# Fitting a nanobody to a DUF427 protein

The target is a DUF427 domain-containing protein from Kitasatospora, possibly just one domain of it.

Target sequence: MSSDSLSPHHVAPAQQAGSPVRLEIGGGRVTVWSGETLLADSRRVVLVHEGRHPVRYYLPREDVRTELLDVAETESYCPYKGTAVHFALRADGAHADAVAWSYPTPLPGMEPLAELVAFYQERTRLVAEGF

Starting nanobody: QVQLQESGGGLVQPGGSLRLSCAASGRIRRIFMMSWFRQAPGKEREFVAVAFWRSGNTFYADSVQGRFTVSRDDAKNTVYLQMNSLKPEDTAVYYCAILVQDSDGEWGAYWGQGTQVTVSS

Here is the predicted structure of the unmutated complex.
Amino acid sequence: MSSDSLSPHHVAPAQQAGSPVRLEIGGGRVTVWSGETLLADSRRVVLVHEGRHPVRYYLPREDVRTELLDVAETESYCPYKGTAVHFALRADGAHADAVAWSYPTPLPGMEPLAELVAFYQERTRLVAEGF
Amino acid sequence: QVQLQESGGGLVQPGGSLRLSCAASGRIRRIFMMSWFRQAPGKEREFVAVAFWRSGNTFYADSVQGRFTVSRDDAKNTVYLQMNSLKPEDTAVYYCAILVQDSDGEWGAYWGQGTQVTVSS
């Protein structure tokens, strides 16, 4: 994970820092795969910008095949977004590396994240079209 | 379908201790985590602490690290916040939040109504 910019703990507050977290509604489509298995497919994508890090694609929970996921042992907290819950592929067990995360109890200012799921692009194949 | 009951708040002198409880009930298949937040008058709600259910791991806000301890009772679906060395700055309404998988298999976050903690000499 040479450039893991995904982290619940590294984002500056939108109103205070030079690298604020910004949310943007994307008009494109994102699909997420593990091998030949589709994990998610959404046209209601929220783009999350965190300073100079690559954009992260957050997808509504109803567009994610959550039956294929289980809560992973990875646990983390971000001072700007809140407590992250991480998910591994259910078939791989909870001790496996997480492939996704969410912020189900987000801090003030990040409320749109509560029902969204993001995926680790180094551990999945994420295809973004029309962005 | 899921209810949270906080208790244990009250008035305490600086340097004192309180123990808050948050009990979850209702249609719960499993609990992923329970968290504490607080909101002081005129301020935004802030994170205090979280307990993850499977691992038992905890995380704390910097402002309470070393003074507050989260613990849990799995049999009662309850999380506790032991607050030691209380300061006037800890005065707030304390809220508990829970992330659960309900009996229908869906994840959901639920919030309690809050319990008042007042630290005053």

The starting design has no well-defined position on the target. Every structure and binding effect here is a computed estimate, and none is measured. Each mutant is compared with the baseline, the best design so far. Numbering runs sequentially along each chain, without an antibody scheme.

## CDR2 and CDR3

Leu99, in the binder's CDR3, has no reliable contacts. Would Leu99Lys make a stronger or weaker binder?

Prediction: Weaker. The placement stays uncertain, so contacts offer no explanation, though a charge may be unwelcome at this hydrophobic position.

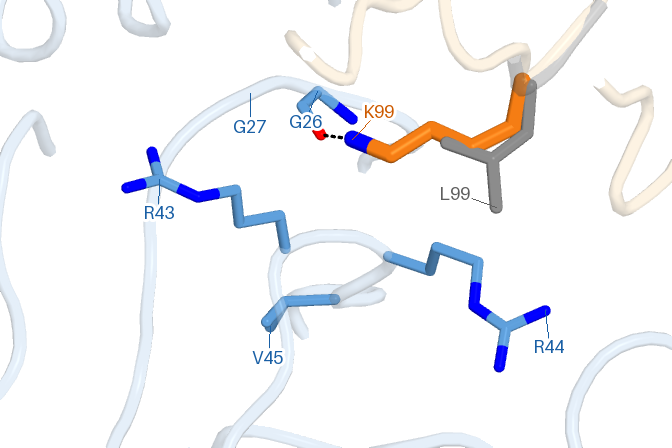
Leu99Lys, with the old binder laid onto the new pose, shows the old side chain in gray, the new in orange, and target residues including Arg43, Arg44 and Val45 in blue. These views use one predicted model apiece and draw its polar contacts as dashes; the text goes by what most predictions agree on, which may be fewer bonds.

The binder's Phe52, in CDR2, also lacks a known partner. Does Phe52Leu improve affinity?

Prediction: No, affinity drops. No clear pose emerges. Losing the ring's broad packing surface is one possible cause.

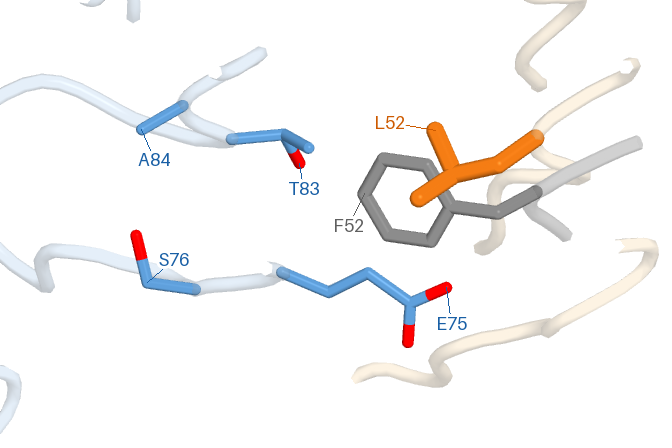
Phe52Leu is shown with target Glu75, Ser76, Thr83 and Ala84.

Nearby, the binder's Arg54 has no settled contacts. Does Arg54Glu hurt or help binding?

Prediction: It hurts. The change reverses a charge, but without a dependable pose we cannot identify a repulsion.

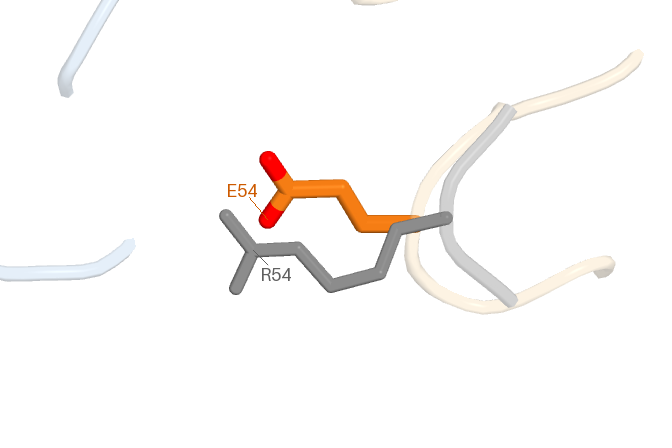
Arg54Glu is shown with the old binder laid onto the new pose and no target residue close enough to draw.

What the binder's Trp107 touches from CDR3 is likewise unknown. True or false: Trp107Phe would outperform the baseline.

Prediction: False, they tie. Phe107 does find a place, lying against target Val71 and Phe87 while its backbone hydrogen-bonds to target Arg61. These contacts bring no predicted gain, so Trp stays.

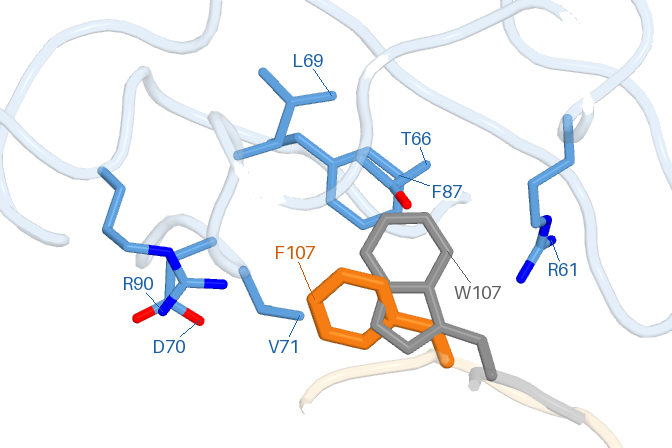
Trp107Phe is shown with target residues including Arg61, Val71 and Phe87.

The binder's Ala109 has no established partner either. Would Ala109Ser bind more strongly or more weakly?

Prediction: More weakly. The pose remains unresolved, leaving the cost of the added hydroxyl unexplained. The starting design is still the baseline.

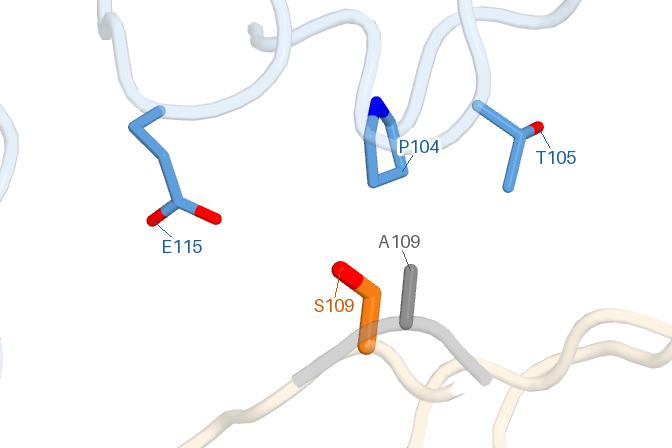
Ala109Ser is shown with target Pro104, Thr105 and Glu115.

## CDR1 and the start of CDR3

Ser35, in the binder's CDR1, has no contacts we can trust. Can you tell whether Ser35Asp improves affinity?

Prediction: Yes, by a large margin. The binder takes a defined pose, with Asp35 hydrogen-bonding to target Thr83 and Thr105. A carboxylate readily accepts bonds from threonine hydroxyls, which may help this design settle. It becomes the baseline.

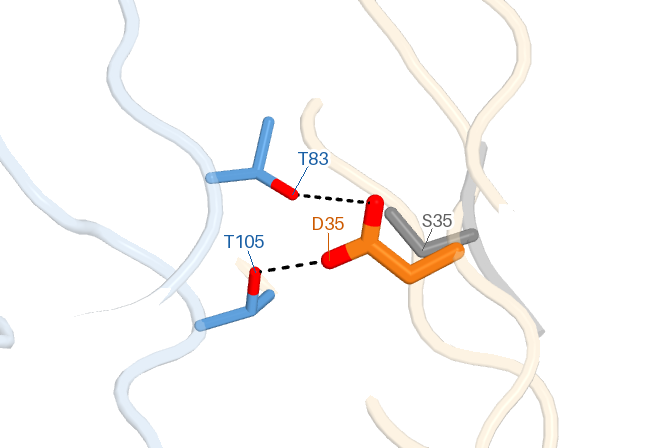
Ser35Asp is shown with target Thr83 and Thr105.

In this pose, the binder's Phe32 rests on target Val71. Does Phe32Ile help or hurt?

Prediction: It helps. Ile32 keeps the Val71 contact. Elsewhere, binder Glu106 gains a hydrogen bond to target Thr66, binder Trp107 reaches target Val117, and binder Arg30 no longer crowds the like-charged target Arg90. A smaller aliphatic side chain may let the loops seat better. Ile32 is carried forward.

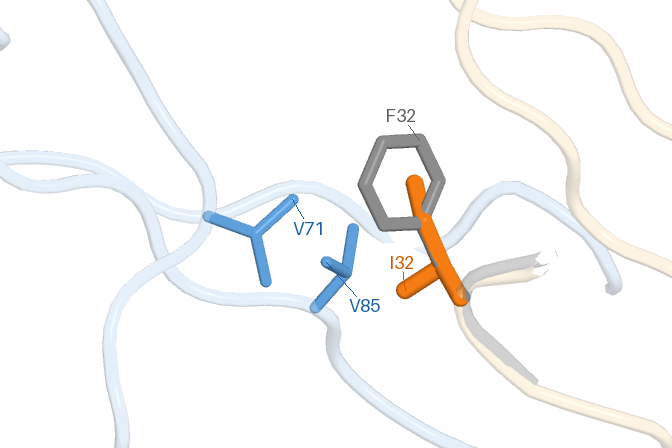
Phe32Ile is shown with target Val71 and Val85.

The binder's Leu99 now sits against target Val85 and Pro104. True or false: Leu99Phe would beat the baseline.

Prediction: True. Phe99 keeps both partners and adds target Phe87, while binder Ile32 and Met33 come to rest on Val85. The recent contacts with target Thr66 and Val117 from Glu106 and Trp107 are lost. The ring probably fills this hydrophobic patch better, which would also explain why lysine fared poorly. Phe99 joins the baseline.

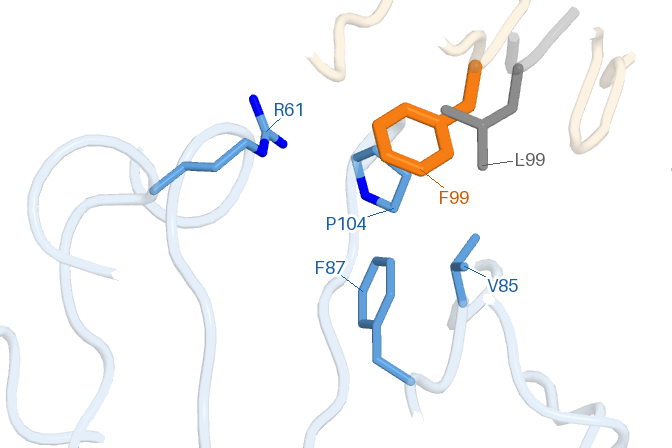
Leu99Phe is shown with target Arg61, Val85, Phe87 and Pro104.

## Around Glu73, Thr105 and Tyr77 on the target

The binder's Arg54 hydrogen-bonds to the backbone of target Val71 and lies along Glu73. Would Arg54Met be stronger or weaker?

Prediction: Neither; it is comparable. Met54 loses the bond but nestles against target Val71, Ala72 and Glu73, perhaps an even trade. Arg stays.

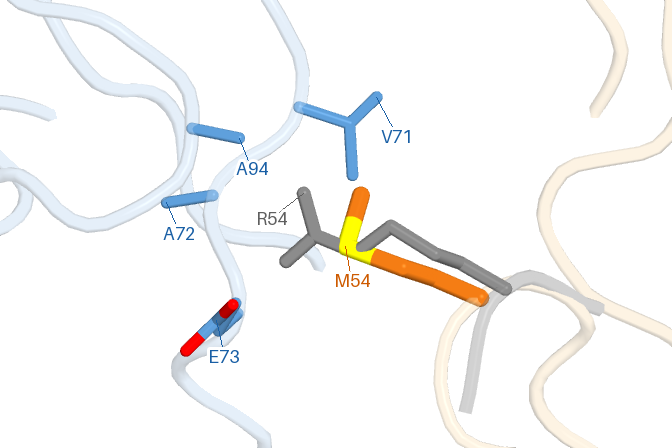
Arg54Met is shown with target Val71, Ala72, Glu73 and Ala94.

The binder's Asp35 now hydrogen-bonds only to target Thr105. Does the reversion Asp35Ser improve affinity?

Prediction: No, affinity holds steady. Ser35 only grazes Thr105, and binder Ala97 loses its contact there. With Ile32 and Phe99 present, the pose apparently no longer depends on the aspartate, though the baseline keeps it.

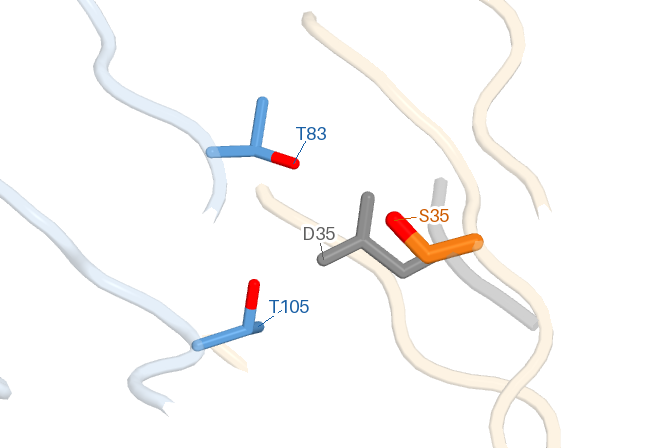
Asp35Ser is shown with target Thr83 and Thr105.

The binder's Ala109 touches target Pro104. Does Ala109Glu hurt or help?

Prediction: Neither. Glu109 keeps Pro104, forms a salt bridge with target Arg61 and hydrogen-bonds to the backbone of target Glu115. It also approaches Glu115's negative charge, which may cancel the gains. Ala stays.

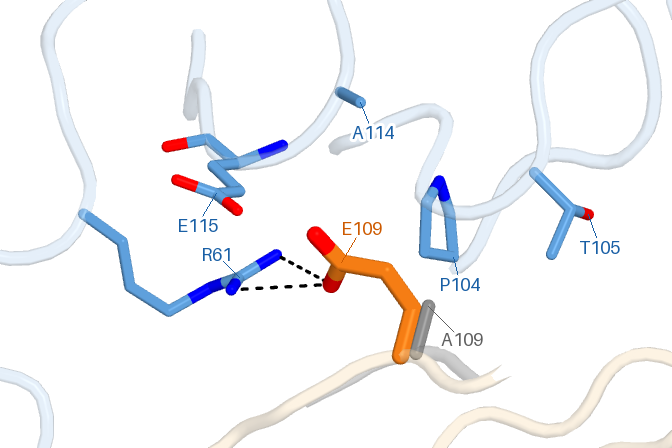
Ala109Glu is shown with target residues including Arg61, Pro104 and Glu115.

Val50, in the binder's CDR2, just brushes target Thr83. True or false: Val50Tyr would outperform the baseline.

Prediction: False, the two tie. Tyr50 packs against target Tyr77 and Thr83, and binder Phe59 also meets Tyr77. The contacts do not explain why this extra packing earns nothing, and Val stays.

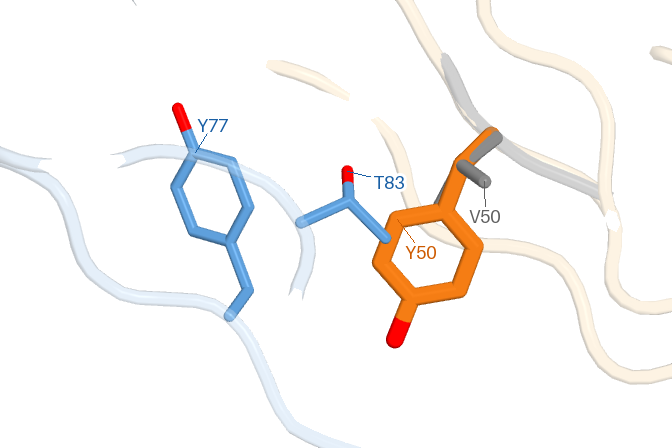
Val50Tyr is shown with target Tyr77 and Thr83.

Back at binder position 54, arginine still holds the target's Val71 backbone and Glu73. Would Arg54Asn bind more strongly or more weakly?

Prediction: Neither. Asn54 makes no lasting target contact, suggesting that arginine's contacts are dispensable, though it is kept. Only glutamate hurt here, in the starting design, possibly because target Glu73 is also negative.

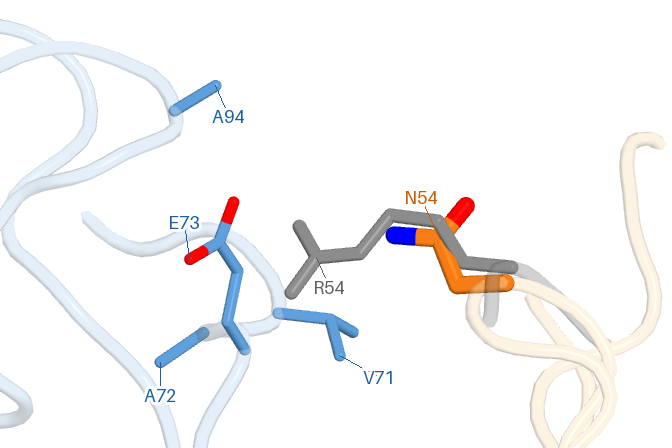
Arg54Asn is shown with target Val71, Ala72, Glu73 and Ala94.

## Beside Arg61 and Val71 on the target

Gly108, in the binder's CDR3, makes only glancing contact with target Arg61. Does Gly108His raise affinity?

Prediction: No, affinity is level. His108 finds no consistent partner, and binder Arg54 loses its bond to the target's Val71 backbone, another sign that this bond matters little.

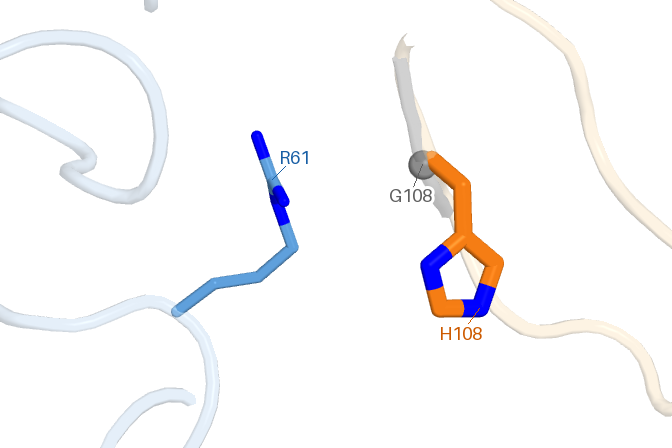
Gly108His is shown with target Arg61.

The baseline therefore keeps Gly108, skimming target Arg61. Does Gly108Asn help or hurt?

Prediction: Neither. Asn108 also fails to engage the target steadily. Side chains here may simply face solvent, and Gly stays.

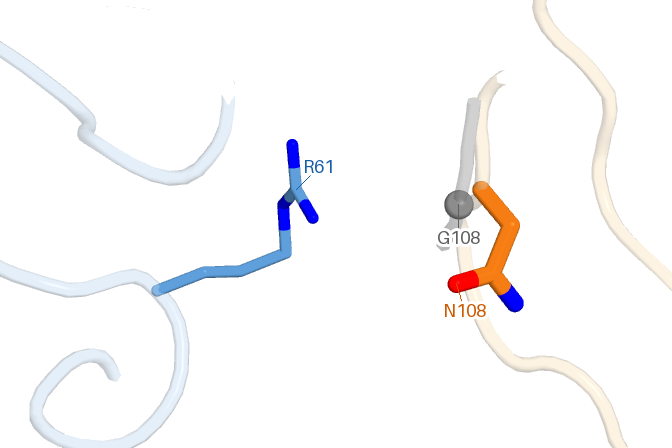
Gly108Asn is shown with target Arg61.

The binder's Ile32 touches target Val71 and Val85. True or false: Ile32Leu would beat the baseline.

Prediction: False, they are about equal. Leu32 keeps Val71 but loses Val85. Being aliphatic and smaller than phenylalanine seems to matter more than the branching. Ile stays.

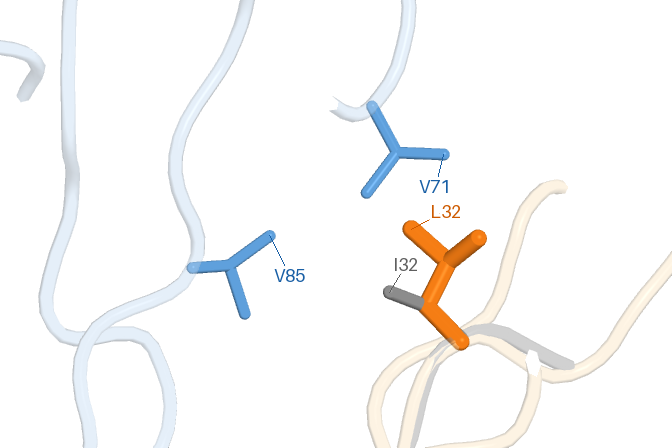
Ile32Leu is shown with target Val71 and Val85.

## What the target wants

The best design is Phe32Ile + Ser35Asp + Leu99Phe. It has a confidently modelled interface and is predicted to bind far better than the start.

Final nanobody: QVQLQESGGGLVQPGGSLRLSCAASGRIRRIIMMDWFRQAPGKEREFVAVAFWRSGNTFYADSVQGRFTVSRDDAKNTVYLQMNSLKPEDTAVYYCAIFVQDSDGEWGAYWGQGTQVTVSS

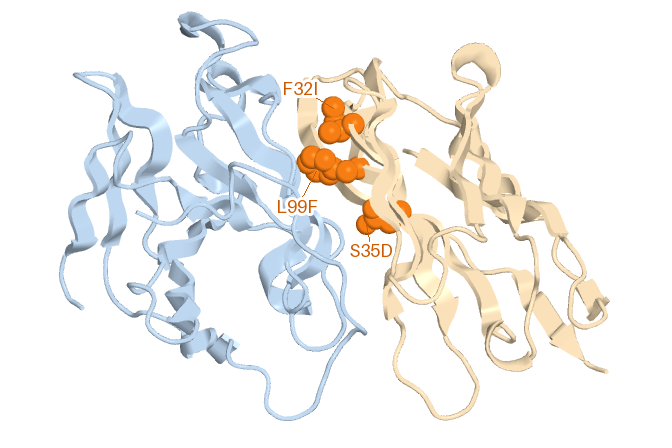
The whole final complex shows the target in pale blue, the binder in pale orange, and the side chains that differ from the start as orange spheres.

The predictions favor hydrophobic cover for the target's strand residues Val71, Val85 and Phe87 and its loop residue Pro104. On the binder, that means Ile or Leu at 32 and Phe at 99, supported by Met33 and an aromatic at 107. Binder Asp35 bonds to target Thr105, though serine does as well once the hydrophobic changes are present.

Other modelled contacts were never varied. The binder's framework residues Phe37 and Trp111 also meet target Thr105, and its Phe47 meets target Tyr77. Binder Ser55 and Asn57 hydrogen-bond to target Glu75, and binder Arg30 pairs with target Asp70, despite again lying near target Arg90.

The predictions favor keeping binder Phe52, which rests on target Glu75 and Thr83, and avoiding Lys99, Glu54, Leu52 and Ser109, although those four were tried only in the unsettled starting design. Extra contacts from binder positions 50, 54 and 109, or a side chain at 108, bring no predicted gain.